# Fitting a nanobody to a HINT domain protein

How can one binder suit a surface where acidic and basic side chains lie among aromatic rings? Covering the rings sheds water favorably, but burying a charge without a partner is costly. This is the problem posed by a site on a polymorphic toxin-type HINT domain-containing protein from Actinomycetes.

Target: VDAADLRAGQWLRTSAGTHVQISATRQWTEPAQVHNLTIDDIHTYYVVAGNTPVLVHNCTTDLYRVSPIDRGSSELDHGLDPRNHPLDFDEGLDGSAYFGNRARVEDYASQHRDSHGQGFKVAVPTKWLRKNNIEPIEDFLNEGAVEYAIPSHLFDEFNTFPRTPWKPGGA

Starting nanobody: QVQLVESGGGLVQAGGSLRLSCAASGFTVSRYIIAWYRQAPGKEREWVAAIYPTGGFRKYADSVKGRFTISRDNAKNTVYLQMNSLKPEDTAVYYCYVKIKNEYWGQGTQVTVSA

In silico complex, binder last:
């Protein structure tokens, strides 16, 4: 359950394995790091269940990509274009644009500096990924790295999610 | 059911070539990272090569770079390992591997390189 979908009366499982009931929800800017994992792609919210703040996972997942160099900044500026992602089983083209978490795309970009240029990330609602059965593909050769395949029939909706520039190896 | 079946192993003299095949069923090879591993007698299983969905991106262990080429034929749902300039230290059972939710291994194919 995404943090944005939480409502008073619902039950949460705590990290200690107990259950607490949500008594109210509030949104505020989070200034602090969490201790469970060092993951750049997770945004964390607290909700209050009675007098107990309960840590919940964020409502978005950051998906990263570096564009082929001949596309310039077009994918950052205008979003994904289905014409760049044809469906052709004989050529191994599945009609999808591939993204990854930061770890996967850092690895990819380091080996493709001459062929790929503009990096960017997309803040994708985590619920949207689950609804569309877009599951992470684990990169078992790079611990913590995953890929996501975004099929072209979903590009119209995917392109509405926030995109920001991102540079591999930097900020 | 996800299945991986390796073939193409055998005995070859040093300097020779072999092509291994990994026929997959129950999933589409172009949508997942597919890897070859090998295990020599008395050693731990080690990674050899991988092919990624994105752009046919390929990775190789340092010991095989320039000699081995991983590829796939999506119409046949099959991944290949072309092994050239074989050395006796390439002697091993070669396994095809994919991780979807679970790990899946083939049963392996023996490659023996004689001096």
């Amino acid at each position: 359950v995404d943090a944005a979908d939480l409502r008073a009366g619902q039950w949460l499982r705590t990290s200690a394995g107990t259950h607490v009931q949500i008594s109210a929800t509030r949104q505020w800017t989070e200034p602090a790091q969490v201790h469970n994992l060092t993951i750049d792609d997770i945004h964390t919210y607290y909700v209050v269940a009675g007098n107990t703040p309960v840590l919940v996972h964020n409502c978005t997942t950051d998906l990263y990509r570096v564009s082929p160099i001949d596309r310039g900044s077009s994918e950052l500026d205008h979003g994904l274009d289905p014409r760049n992602h044809p469906l052709d089983f004989d050529e191994g083209l599945d009609g999808s644009a591939y993204f990854g978490n930061r770890a996967r795309v850092e690895d990819y970009a380091s080996q493709h500096r001459d062929s790929h240029g503009q990096g960017f990330k997309v803040a994708v609602p985590t619920k949207w990924l689950r609804k569309n059965n877009i599951e992470p593909i684990e990169d078992f050769l790079n611990e913590g790295a995953v890929e996501y395949a975004i099929p072209s029939h979903l590009f119209d909706e995917f392109n509405t999610f926030p995109r920001t520039p991102w540079k591999p190896g930097g900020a | 059911q996800v299945q991986l079946v390796e073939s193409g192993g055998g005995l070859v003299q040093a300097g020779g070539s072999l092509r291994l095949s990994c026929a997959a069923s129950g999933f589409t090879v172009s949508r997942y990272i597919i890897a070859w591993y090998r295990q020599a007698p008395g050693k731990e299983r080690e990674w050899v090569a991988a092919i990624y969905p994105t752009g046919g991106f390929r990775k190789y262990a340092d010991s095989v770079k320039g000699r081995f080429t991983i590829s796939r034929d999506n119409a046949k749902n099959t991944v290949y390992l072309q092994m050239n300039s074989l050395k006796p230290e390439d002697t091993a059972v070669y396994y095809c591997y994919v991780k979807i939710k679970n790990e899946y291994w083939g049963q392996g194919t023996q490659v023996t390189v004689s001096a």

All structures and outcomes here are computed, not measured, with each design judged at its predicted interface. Numbering is sequential along each chain and follows no antibody scheme. Substitutions are always in the binder, whose binding loops are CDR1, CDR2 and CDR3. Each candidate is made from the current lead, initially the starting nanobody, and compared with it.

## Candidate 1

What follows from Ile33→Leu, Ala50→Lys, Pro53→Leu and Lys101→Ile, spread over all three loops?

Result: The predicted effect is negative, and the lead stays. Binder Ile33 originally rests against target Asp139 and Phe140, and binder Pro53 against target Tyr98. Reshaping either could spoil the fit, but the candidate cannot be placed reliably, and no single substitution can be blamed.

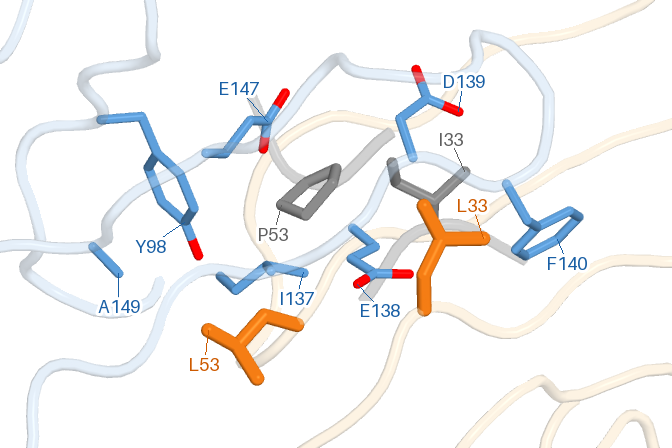
Ile33→Leu and Pro53→Leu, with old side chains gray, new ones orange, and target residues, including Tyr98, Asp139 and Phe140, blue. Throughout, dashed lines are the polar contacts of just the one model drawn; the text counts only contacts that most of the models share.

## Candidate 2

How do Ile33→Lys and Ala35→Tyr in CDR1 fare with Ala50→Met and Tyr52→Trp in CDR2?

Result: The candidate comes out far behind in the prediction. In the lead, binder Ile33 and Ala35 meet target Phe140, while binder Tyr52 hydrogen-bonds to target Asp139. Added charge and bulk may disrupt this cluster, though the new geometry is uncertain.

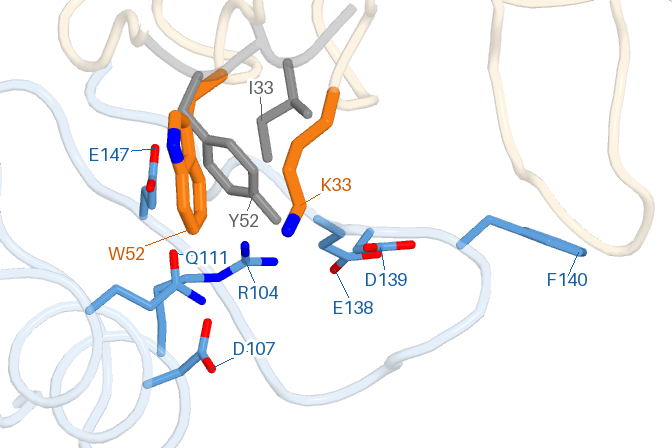
Tyr52→Trp and Ile33→Lys beside target Arg104, Asp139 and Phe140.

## Candidate 3

What does Phe57→Leu do in CDR2?

Result: It is disfavored by the calculation. The binder's phenylalanine lies against target Arg104, Tyr108, Gln111 and His112. Leucine plausibly gives up contact area without adding a polar interaction, but there is no dependable pose to confirm this.

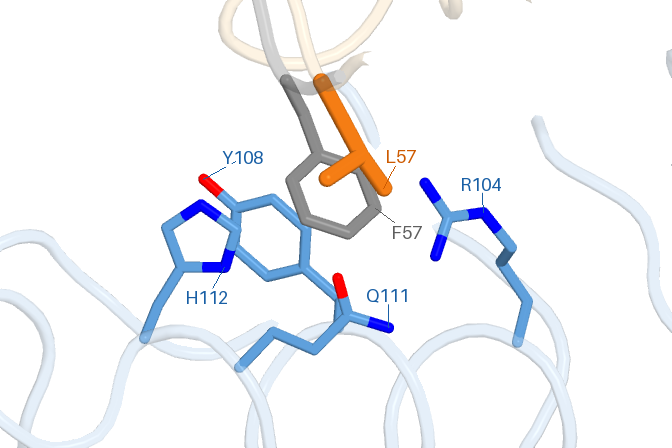
Phe57→Leu with target Arg104, Tyr108, Gln111 and His112.

## Candidate 4

What happens when Ile33→Met, Tyr52→Trp, Pro53→Tyr and Lys101→Arg are combined?

Result: The set falls behind in the prediction. Binder Tyr52 touches target Arg104 and Asp139, and tryptophan lacks its hydrogen-bonding hydroxyl. Removing binder Pro53 may also loosen CDR2. Both explanations are tentative, since the candidate's placement is unresolved.

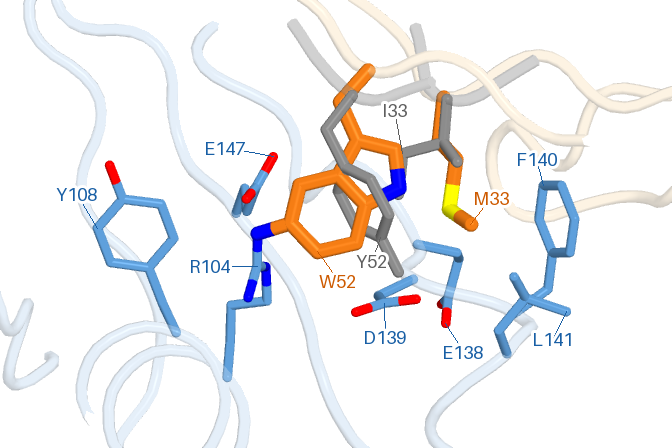
Ile33→Met and Tyr52→Trp near target Arg104, Asp139 and Phe140.

## Candidate 5

What does Phe57→Asp do in CDR2?

Result: The predicted effect is strongly positive, and this becomes the current lead. Aspartate keeps contact with target Tyr108 and forms a salt bridge with target Arg104, which the ring only leaned on. Since leucine is disfavored here, charge pairing is a likelier cause than smaller size. Binder Arg31 and Thr54 also gain hydrogen bonds to target Ser96 and Glu147, respectively, although binder Lys59 now sits near the like charge of target Arg104.

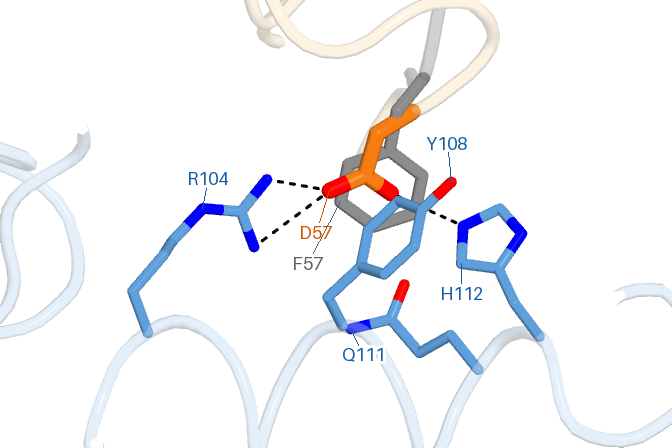
Phe57→Asp with target Arg104, Tyr108, Gln111 and His112.

## Candidate 6

How does Arg31→Leu in CDR1 compare?

Result: It comes out behind in the prediction. The binder's arginine makes a salt bridge with target Asp94 and a hydrogen bond to target Ser96. Leucine still touches the aspartate but can form neither bond, which probably accounts for the loss.

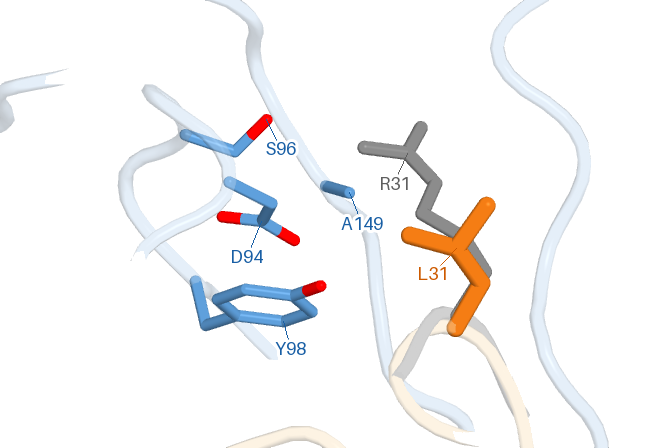
Arg31→Leu beside target Asp94, Ser96 and Tyr98.

## Candidate 7

What is the combined effect of Ile33→Arg, Ala35→Met, Arg58→Gln and Lys59→Tyr?

Result: The calculation strongly disfavors them. Tyrosine cannot keep the salt bridge from binder Lys59 to target Asp107, and longer side chains at binder positions 33 and 35 may crowd target Phe140. No trustworthy pose emerges to test these ideas.

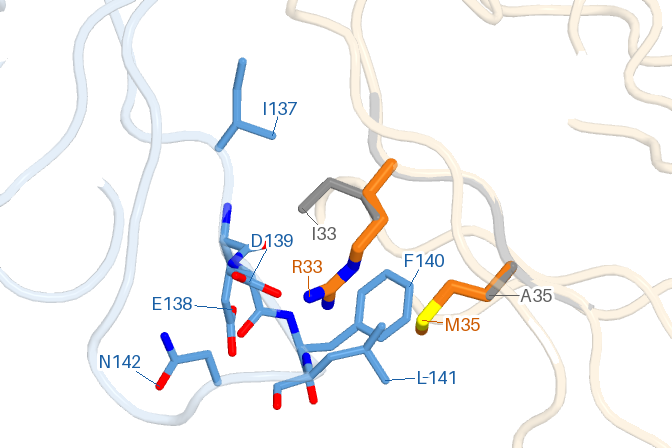
Ile33→Arg and Ala35→Met, laid onto the earlier design's pose, near target Asp139, Phe140 and Leu141.

## Candidate 8

What comes of adding a hydroxyl to CDR1 with Ala35→Ser?

Result: The predicted effect is large and negative. Serine touches target Phe140 as alanine does, while binder Lys99 loses its packing against target Glu138. These small contact changes hardly explain so large a drop. One possibility is that the hydroxyl gives up water beside the ring and finds no replacement partner.

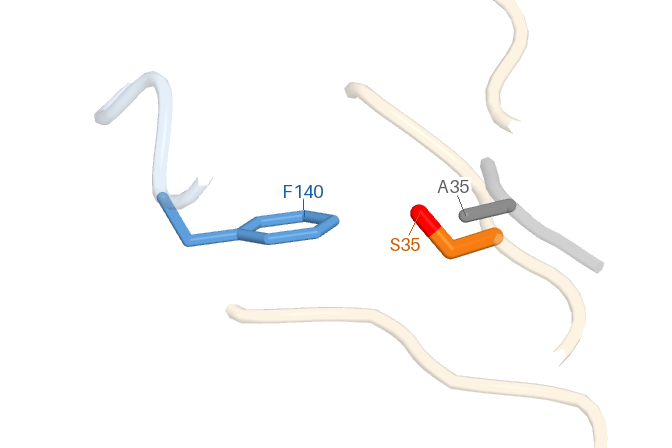
Ala35→Ser next to target Phe140.

## Candidate 9

Where do Ala35→Val, Tyr52→Glu, Asp57→Glu and Lys101→Ser leave the design?

Result: It lands far behind in the prediction. Binder Tyr52 hydrogen-bonds to target Asp139, which a glutamate might repel, and valine may be too bulky beside target Phe140. With the new contacts unknown, the longer acid at binder position 57 cannot be judged separately.

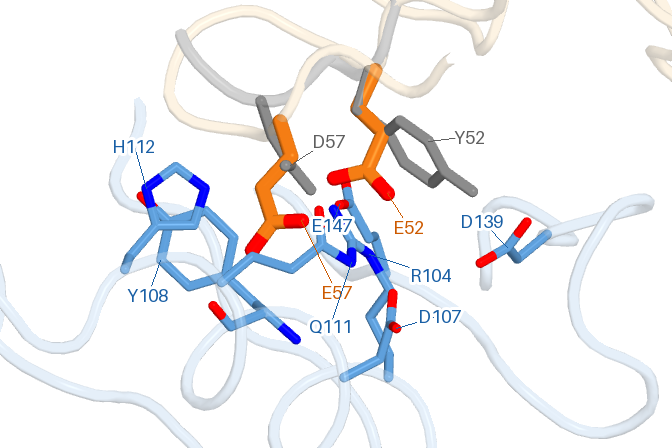
Asp57→Glu and Tyr52→Glu, laid onto the earlier design's pose, near target Arg104, Tyr108 and Asp139.

## Candidate 10

How does Ser30→Arg in CDR1 fare?

Result: It is favored by the calculation and joins Asp57 in the current lead. Serine only grazes target Tyr98, whereas arginine lies against both that ring and target Asp94. Greater reach and a positive charge near an acid probably help, even though binder Arg31 loses its hydrogen bond to target Ser96.

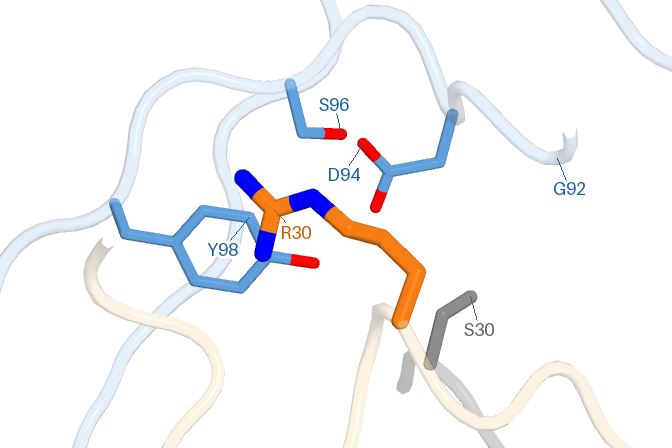
Ser30→Arg with target Asp94, Ser96 and Tyr98.

## Candidate 11

What changes with Gly55→Glu in CDR2?

Result: The predicted effect is about neutral, and the lead is kept. Either residue merely brushes target Tyr108. Shifts elsewhere may cancel: for example, binder Arg30 gains a salt bridge with target Asp94, but binder Asp57 approaches the like charge of target Glu147.

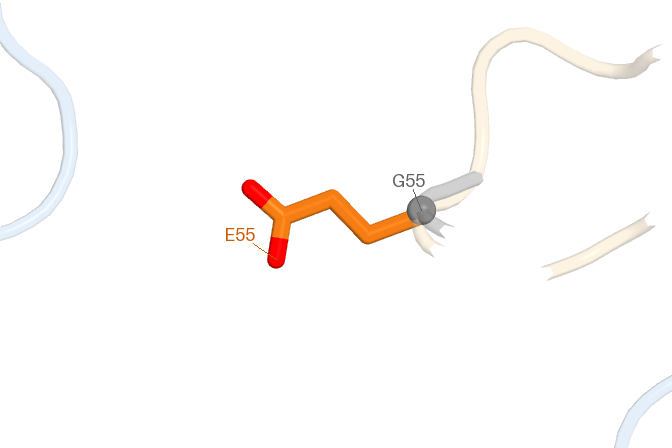
Gly55→Glu, with no target residue close enough to be drawn.

## Candidate 12

What is the effect of Lys99→Leu in CDR3?

Result: It comes out roughly level in the prediction and is not adopted. Leucine gives up lysine's salt bridge with target Glu138, but still touches that residue and also reaches target Phe140. The added nonpolar contact seems to offset the lost charge pair.

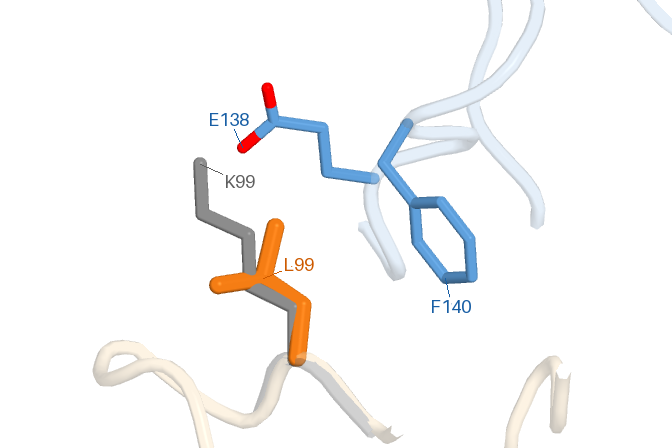
Lys99→Leu beside target Glu138 and Phe140.

## Candidate 13

How do Arg30→Tyr, Ile33→Phe, Pro53→Glu and Tyr97→Leu perform together?

Result: The predicted effect is strongly negative. In the lead, binder Pro53 touches target Tyr98 and Glu147, so an acid there could be repelled. Binder Ile33 and Tyr97, both partners of target Phe140, also change shape. The candidate's pose is too uncertain to settle the cause.

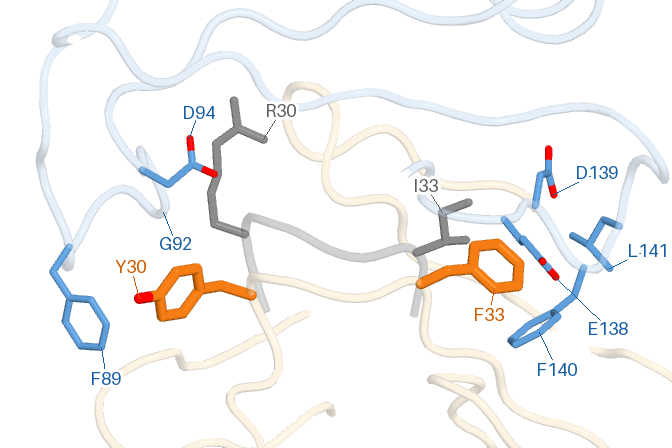
Ile33→Phe and Arg30→Tyr near target Asp94, Asp139 and Phe140.

## Candidate 14

How do Thr54→Ser, Gly55→Glu, Lys59→Arg and Lys99→Leu perform together?

Result: They come out ahead in the prediction, and all four enter the current lead. Binder Ser54 preserves threonine's contact with target Tyr108 and its hydrogen bond to target Glu147. Binder Glu55 makes a backbone hydrogen bond to the same tyrosine. Binder Arg59 keeps the salt bridge with target Asp107 and extends to target Gln111, while binder Leu99 again reaches target Phe140.

Elsewhere, binder Arg30 gains a salt bridge with target Asp94, and binder Asn74 a hydrogen bond to the backbone of target Gly92. Gly55→Glu and Lys99→Leu are each neutral alone, so the gain may come from the other two substitutions or from the combination.

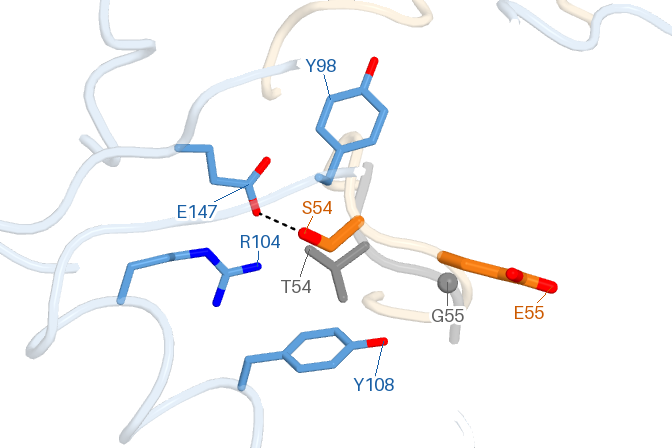
Thr54→Ser and Gly55→Glu with target Tyr108 and Glu147.

## Candidate 15

What follows from Arg30→Leu, Arg31→Phe, Pro53→Lys and Tyr97→Thr?

Result: The set is heavily disfavored by the calculation. All four positions still touch the target, and binder Leu30 adds contacts with target Phe89 and Gly92. However, both salt bridges to target Asp94 vanish, as do the hydrogen bonds to target Ser96 and Gly92. Packing appears a poor replacement for these bonds, though the changes at binder positions 53 and 97 may contribute.

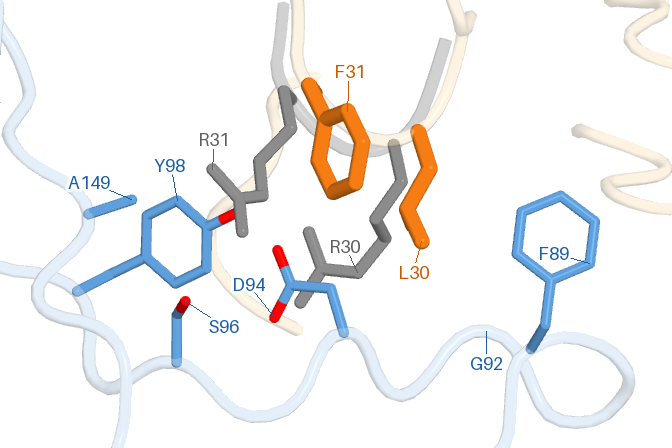
Arg30→Leu and Arg31→Phe near target Phe89, Gly92, Asp94 and Ser96.

## Candidate 16

What happens with Arg30→Glu, Arg31→Ser, Tyr52→Phe and Leu99→Pro?

Result: The candidate trails far behind in the prediction. It removes both arginines that pair with target Asp94, along with the hydroxyl of the tyrosine bonded to target Asp139. Proline may also distort CDR3. These remain possible causes, as no reliable arrangement is predicted.

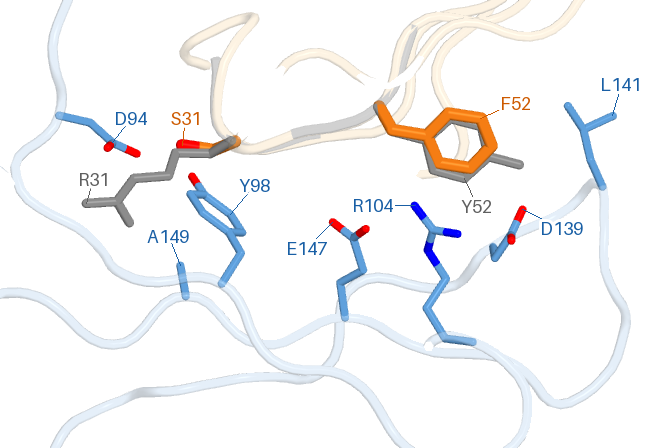
Tyr52→Phe and Arg31→Ser, laid onto the earlier design's pose, near target Asp94, Arg104 and Asp139.

## What this target wants from a binder

Candidate 14 is the best design, far ahead of the start in the prediction. It carries Ser30→Arg, Thr54→Ser, Gly55→Glu, Phe57→Asp, Lys59→Arg and Lys99→Leu.

Final nanobody: QVQLVESGGGLVQAGGSLRLSCAASGFTVRRYIIAWYRQAPGKEREWVAAIYPSEGDRRYADSVKGRFTISRDNAKNTVYLQMNSLKPEDTAVYYCYVLIKNEYWGQGTQVTVSA

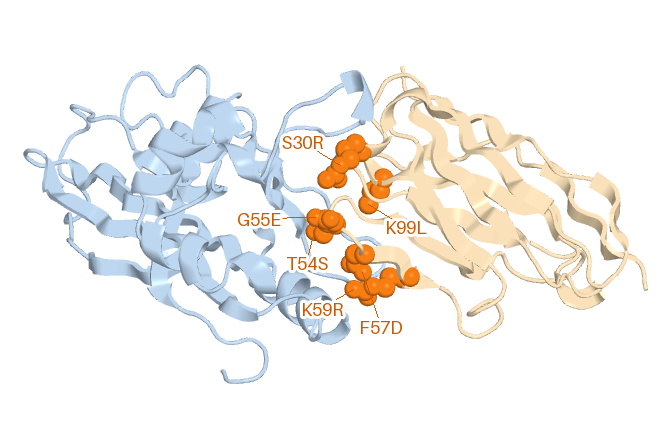
The final complex, with the target pale blue, the binder pale orange, and side chains that differ from the start as orange spheres.

The predictions favor charges matched to their local partners. Binder Asp57 pairs with target Arg104 and gives the largest gain from a single substitution. Binder Arg30 and Arg31 pair with target Asp94, and a basic residue at binder position 59 pairs with target Asp107. The favored designs also keep binder Tyr52 bonded to target Asp139, binder Pro53 against target Tyr98, and a small hydroxyl-bearing residue at binder position 54 for target Glu147.

Around target Phe140, the predictions favor a largely nonpolar lining of binder Ile33, Ala35 and Tyr97, with the binder's framework Trp47 covering target Leu141. Binder position 99 accepts lysine or leucine, and position 55 glycine or glutamate.

The clearest things to avoid in the binder are serine at 35 and leucine at 31 or 57. Every candidate altering binder position 33, 52, 53 or 97 is also disfavored, but these change only in groups, so their individual tolerances remain unknown.